Student: The target is head decoration protein, with this sequence: MGMYGIETRTYEAKNFFAGDFQTLTETGTAGGELVEHTPVTENSEGKIVAVTAETVANVVGITAAAAAADEPVVYYMTGEFFQEALNMPDGVTAEDIKGPLRKMSIFLRTLN

The starting minibinder is: GHNFHSGTINIFLIIIKPGVHHVRIINMSRKLLKNEKVYREILKEILKKFPEVFSEEDVERIVKILSKLIPEETVTLSSGSTAIITLRLREED

Tutor: Every structure and every effect on binding discussed here is computed, not measured.

Student: The first trial changes the binder from V to Y at position 20 and I to Q at position 46. What happens?

Tutor: The variant is inferior by the score. Position 20 in strand 2 gains an aromatic ring and position 46 in helix 1 turns polar, but neither design docks convincingly, so no contacts explain the result.

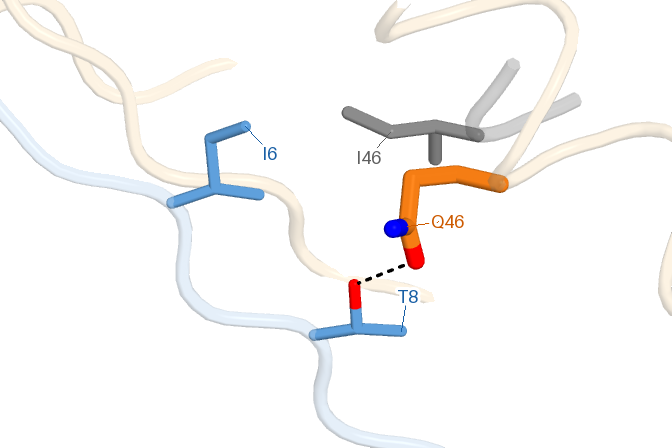
I to Q at position 46 near target I6 and T8, with the old binder overlaid on the new pose (old side chain gray, new orange, target residues blue). Each close-up shows one of several predicted models, with close polar atoms joined by dashes; the discussion ignores those that don't recur across predictions.

Student: What about H to Y at position 21 and R to L at position 88?

Tutor: That pair underperforms in silico. Strand 2 gets a larger ring and strand 4 loses a positive charge, while the binder's placement stays uncertain.

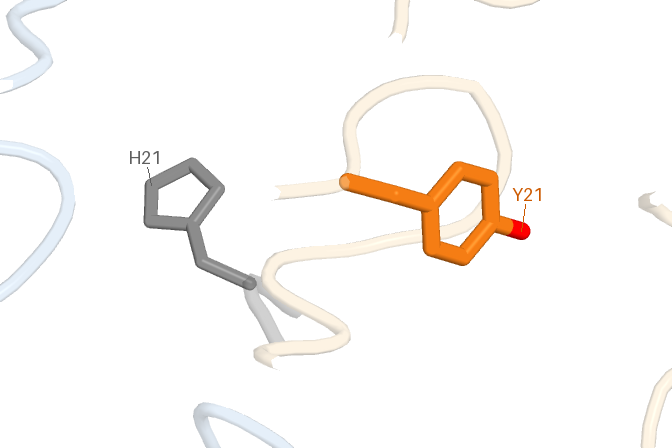
H to Y at position 21, old binder overlaid on the new pose, with no target residue near enough to draw.

Student: And R to K at position 24 with I to Y at position 26?

Tutor: These are expected to hurt. Both sit in strand 2, one keeping its charge and the other adding bulk. Again, there is no dependable interface to interpret.

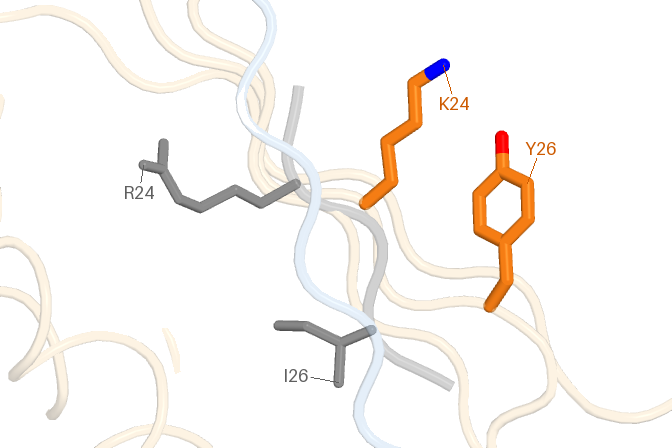
R to K at position 24 and I to Y at position 26, old binder overlaid on the new pose, with no target residue in range.

Student: How do F to I at position 12 and I to H at position 25 fare?

Tutor: They are expected to reduce affinity, so the starting design remains the current lead. Strand 1 loses a ring and strand 2 becomes more polar, without the binder finding a definite site.

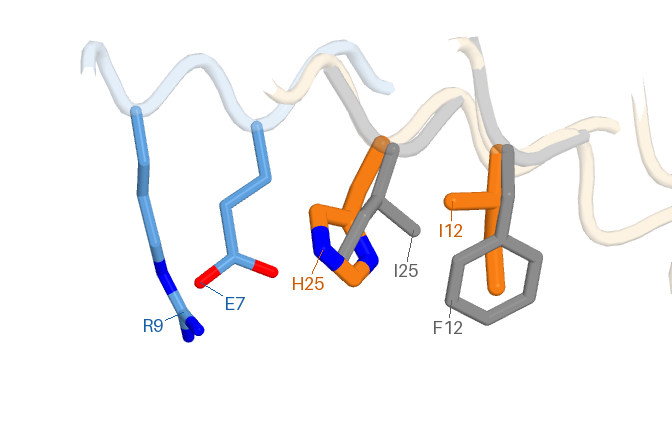
F to I at position 12 and I to H at position 25 with target E7 and R9, old binder overlaid on the new pose.

Student: What comes of I to T at position 26 and L to D at position 32?

Tutor: The modelled interface improves, and this becomes the current lead. The binder now takes a definite position. Its T26 forms a backbone hydrogen bond with target G5, as paired strands do, and its loop residue D32 rests against target Y4. Threonine keeps isoleucine's strand-friendly branching in a smaller, more polar form, which may suit this end of strand 2, but either replacement could be responsible.

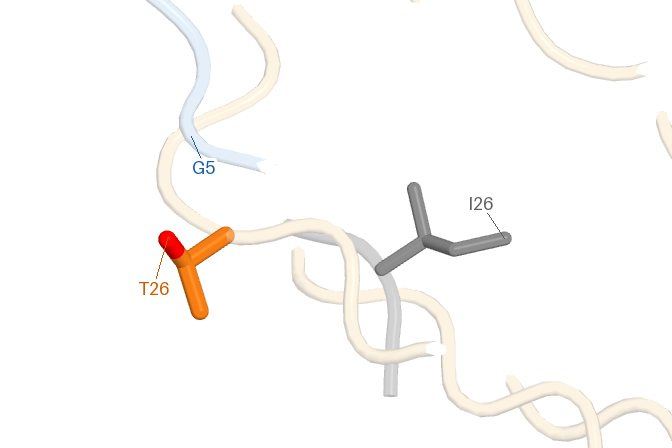
I to T at position 26 beside target G5, old binder overlaid on the new pose.

Student: From there, what about I to R at position 14 and K to R at position 17?

Tutor: By the score, this is inferior to the current lead. Binder I14 in strand 1 grazes target T25 and V74, and binder K17 in a loop grazes target A13. With the arginines, the docking becomes uncertain. A long, charged side chain may be unwelcome beside that valine.

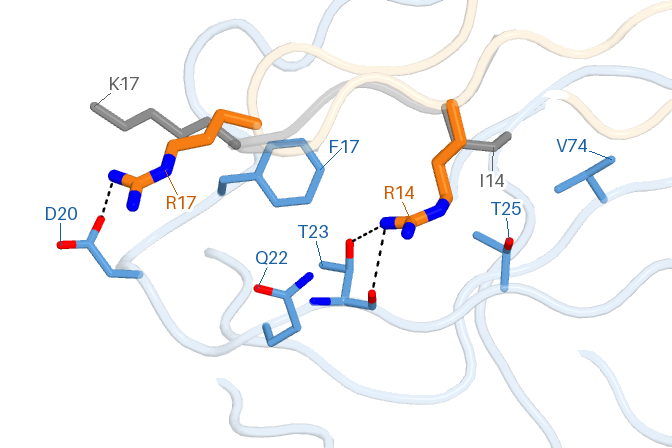
I to R at position 14 and K to R at position 17 with target F17, D20, Q22, T23, T25 and V74.

Student: And P to V at position 18 with T to D at position 86?

Tutor: The modelled interface deteriorates sharply. Binder P18, in a loop, lies against target F17 and T23, and binder T86, in strand 4, against target P72. The variant has no reliable placement. Aspartate may be a poor partner for a nonpolar proline ring, though the altered loop could also matter.

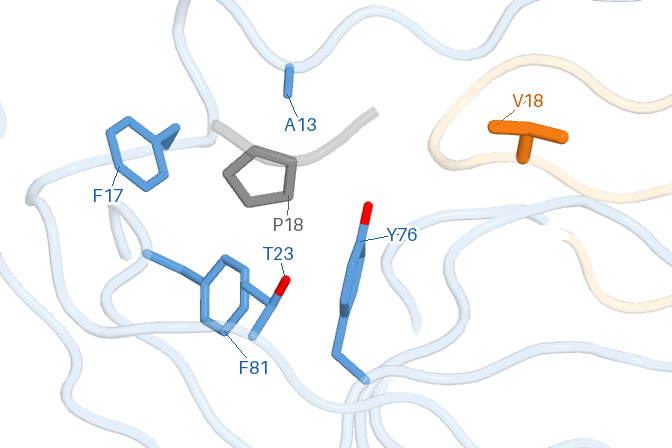
P to V at position 18 with target A13, F17, T23, Y76 and F81, variant overlaid on the earlier pose.

Student: What do V to S at position 20 and R to K at position 88 do?

Tutor: They are expected to reduce affinity greatly. Binder V20 pairs its backbone with target Y11 and touches target A64. Binder R88 hydrogen-bonds to the backbone of target D70 and forms a salt bridge with target E71. The variant no longer docks convincingly. Serine favors strands less than valine, and lysine offers fewer hydrogen bonds than arginine, so both may contribute.

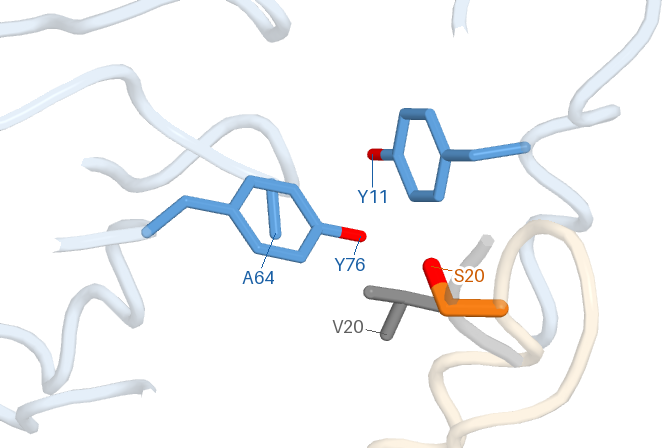
V to S at position 20 with target Y11, A64 and Y76.

Student: How about E to D at position 72 and R to P at position 88?

Tutor: This variant is far inferior by the score. Binder E72 in strand 3 only brushes target T27, whereas binder R88 holds target D70 and E71. Afterward, no placement is trustworthy. Proline removes the charge and a backbone hydrogen-bond donor, plausibly disturbing strand 4, but its effect is not isolated.

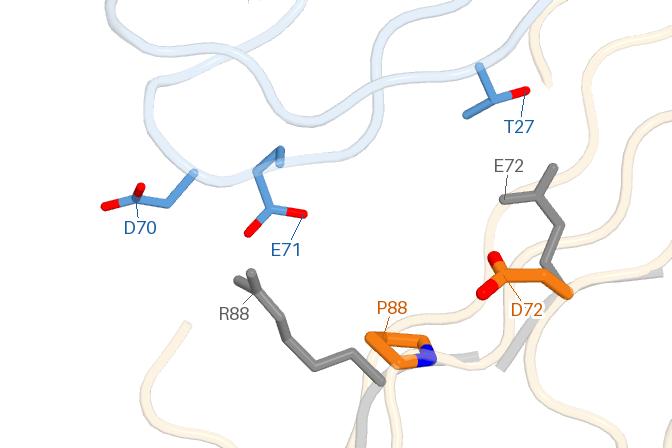
E to D at position 72 and R to P at position 88 with target T27, D70 and E71, variant overlaid on the earlier pose.

Student: What happens with P to T at position 18 and H to Q at position 22?

Tutor: Together they are expected to enhance affinity, and both enter the current lead. Binder T18 trades proline's packing against target F17 and T23 for a backbone hydrogen bond with target A13. Binder Q22 keeps histidine's backbone pairing with target R9 and adds a hydrogen bond to target Y11. Binder K17 also gains a salt bridge with target D20. Unlike proline, threonine has a backbone NH, which may help the strand pairing extend, though the credit belongs to the pair.

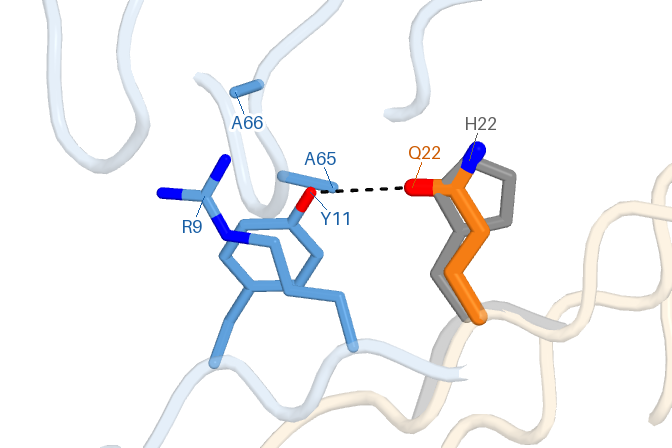
H to Q at position 22 with target R9, Y11, A65 and A66.

Student: And T to I at position 26 with L to Q at position 47?

Tutor: That design underperforms badly in silico. Binder T26 pairs with target G5, binder L47 in helix 1 has no lasting target contact, and the variant loses its defined position. Isoleucine could in principle make the same backbone bond, so its greater bulk may matter, or glutamine may unsettle the helix's packing within the binder.

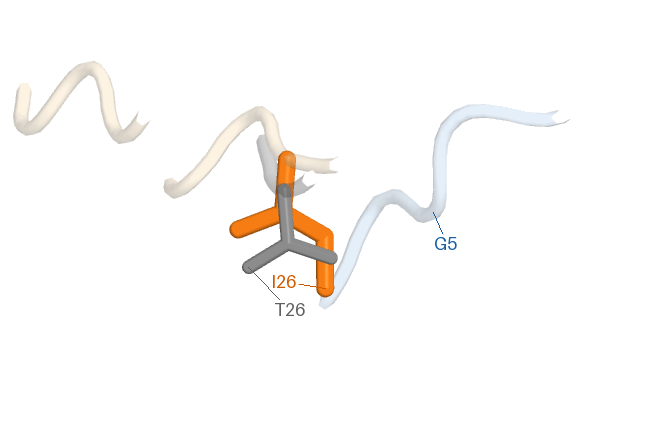
T to I at position 26 beside target G5, variant overlaid on the earlier pose.

Student: What about L to I at position 47 and T to A at position 86?

Tutor: The result is superior by the score and becomes the current lead. Position 47 still makes no consistent target contact, and binder A86 sits against target P72 as threonine does. Elsewhere, binder Q22 gains packing with target Y11 and a hydrogen bond to the backbone of target A66, and binder V23 meets target T8. Binder F12, I14 and K17 lose their respective contacts with target P72, T25 and D20. A small nonpolar residue against the proline may let the binder settle differently, although position 47 could act indirectly.

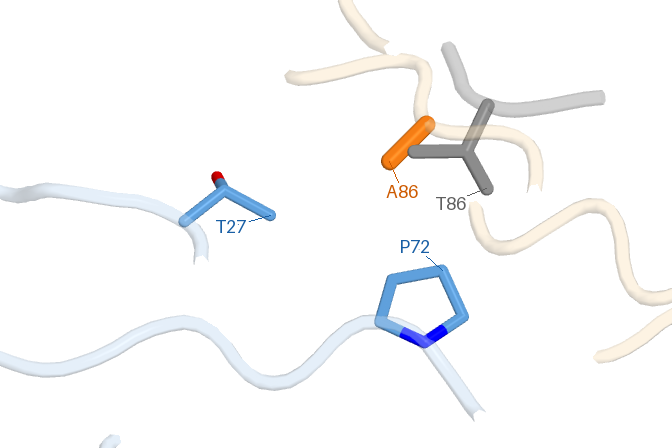
T to A at position 86 with target T27 and P72.

Student: How do I to M at position 14 and R to K at position 24 compare?

Tutor: They are about level by the score, so neither is kept. Binder M14 reaches target V74 and Y76, where I14 has no persistent contact. Binder K24 keeps the backbone bond to target E7 and the salt bridge to target E71, but lacks arginine's salt bridge to E7. Binder K17 regains target D20, while binder Q22 and R88 lose hydrogen bonds to target A66 and G28. The gains and losses may simply cancel.

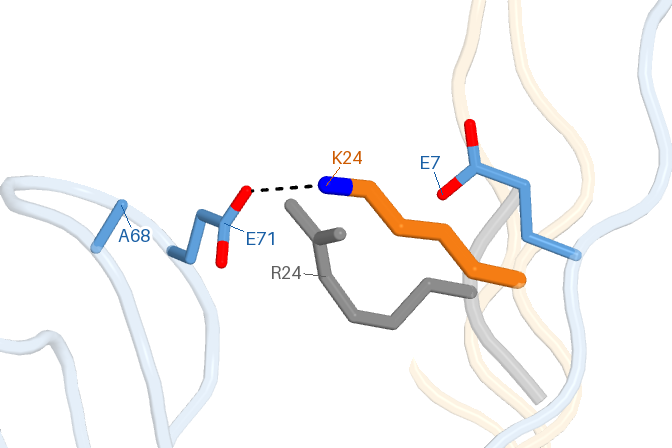
R to K at position 24 with target E7, A68 and E71.

Student: What follows from K to E at position 49 and E to Q at position 73?

Tutor: The modelled interface deteriorates greatly. Binder K49 in helix 1 hydrogen-bonds to target T8, which glutamate hardly reaches. Position 73 in strand 3 has no stable target contact either way. The binder shifts, bringing its F12 and I14 onto target P72, while its Q22 loses target Y11 and its R24 loses the salt bridge to target E7. The charge reversal is the likelier cause, though it is not tested alone.

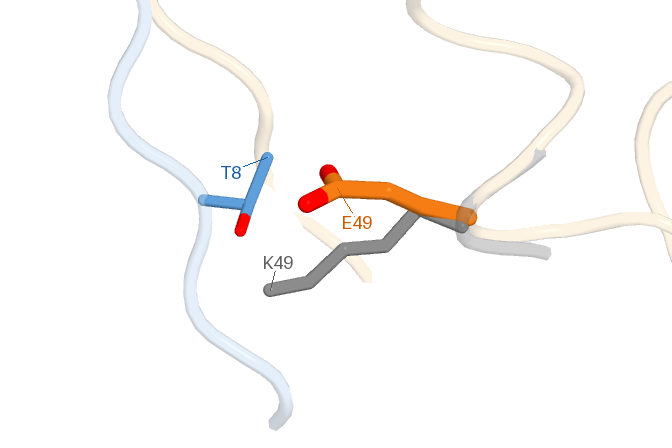
K to E at position 49 beside target T8.

Student: And K to E at position 49 with R to K at position 88?

Tutor: This is expected to hurt substantially. Binder E49 touches target T8 without lysine's hydrogen bond. In the current lead, R88 hydrogen-bonds to target T29 and the G28 backbone while lying against target E71 and P72. Lysine there only bonds to the backbone of target D70. Each replacement appears in another large setback, which casts suspicion on both without separating them.

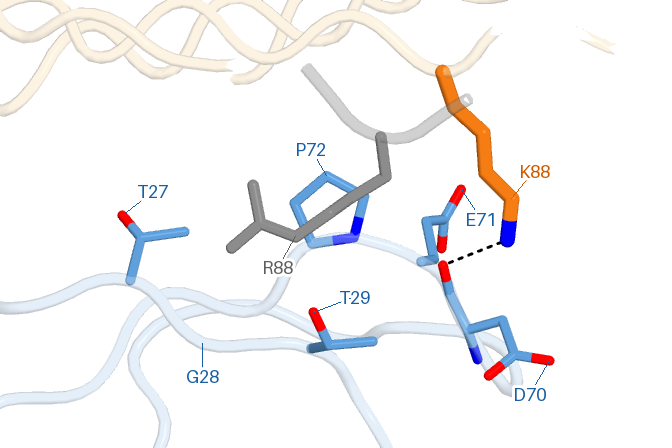
R to K at position 88 with target T27, G28, T29, D70, E71 and P72.

Student: What about G to I at position 19 and V to Y at position 20?

Tutor: In silico, the pair underperforms by a wide margin. Binder G19 skims target Y11, E12 and A13, and binder V20 both pairs with and leans on target Y11. With the larger residues, the docking is unresolved, perhaps because they crowd the paired strands.

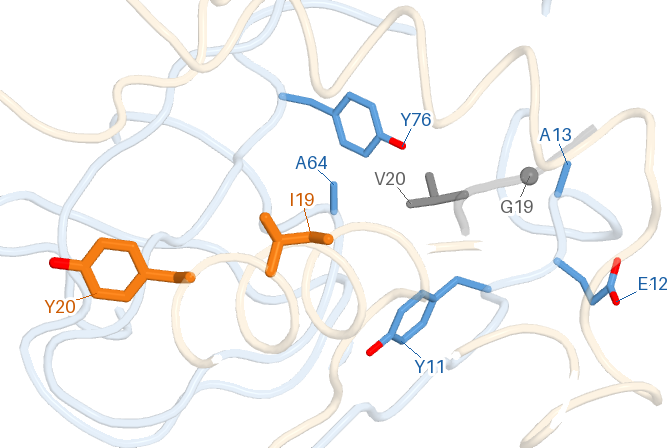
G to I at position 19 and V to Y at position 20 with target Y11, E12, A13, A64 and Y76, variant overlaid on the earlier pose.

Student: How do G to L at position 19 and T to I at position 26 fare?

Tutor: They are expected to reduce affinity severely. The light contacts of binder G19 and the bond from binder T26 to target G5 give way to an uncertain placement. This fits a preference for glycine at 19 and threonine at 26, though neither is changed alone.

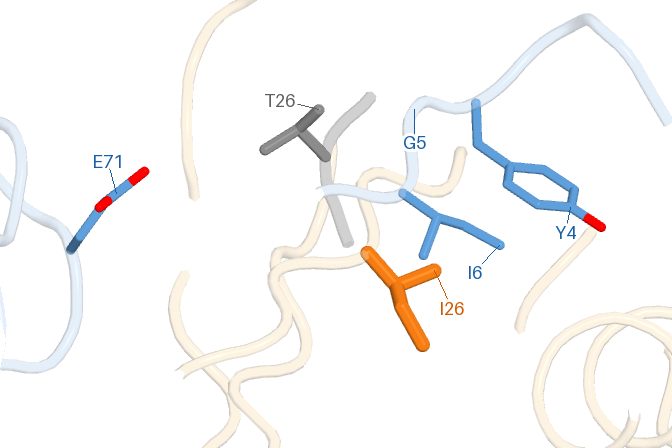
T to I at position 26 with target Y4, G5, I6 and E71, variant overlaid on the earlier pose.

Student: Which design is best overall?

Tutor: The current lead, which is far superior to the start by the score: GHNFHSGTINIFLIIIKTGVHQVRITNMSRKDLKNEKVYREILKEIIKKFPEVFSEEDVERIVKILSKLIPEETVTLSSGSTAIIALRLREED

It carries P to T at position 18, H to Q at position 22, I to T at position 26, L to D at position 32, L to I at position 47 and T to A at position 86. Its interface is predicted with confidence.

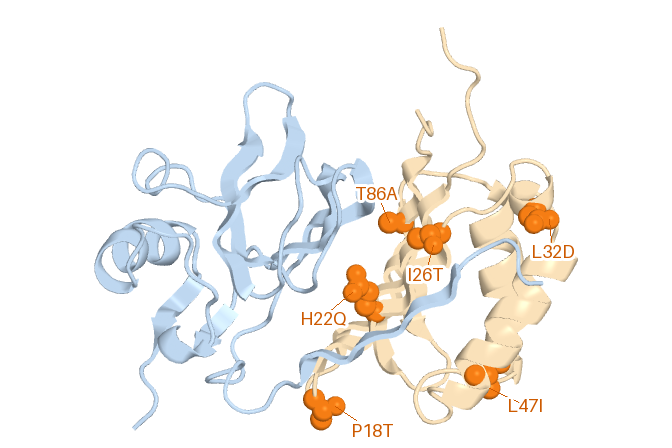
The whole final complex, target pale blue and binder pale orange, with side chains that differ from the start as orange spheres.

Student: So what does this target want from a binder?

Tutor: The predictions favor a strand running antiparallel to the target's own, with binder T18, V20, Q22, R24 and T26 making backbone bonds to target A13, Y11, R9, E7 and G5. Along it, they favor compact valine at 20, glutamine at 22 to hydrogen-bond with target Y11 and A66, and a positive charge at 24 near target E7 and E71.

Nonpolar side chains flank this pairing. Binder M28, V38 and I42 cover target Y4, while binder I11, L13, I84 and the small A86 cover target P72 and V74. Polar anchors come from binder K49 to target T8, binder E72 to target T27, and binder R88 to target G28 and T29.

Because the replacements come in pairs, what to avoid is an inference. The predictions disfavor bulk at 19, serine or tyrosine at 20, large hydrophobic residues at 26, negative charge at 49 or 86, and giving up arginine at 88, even for lysine.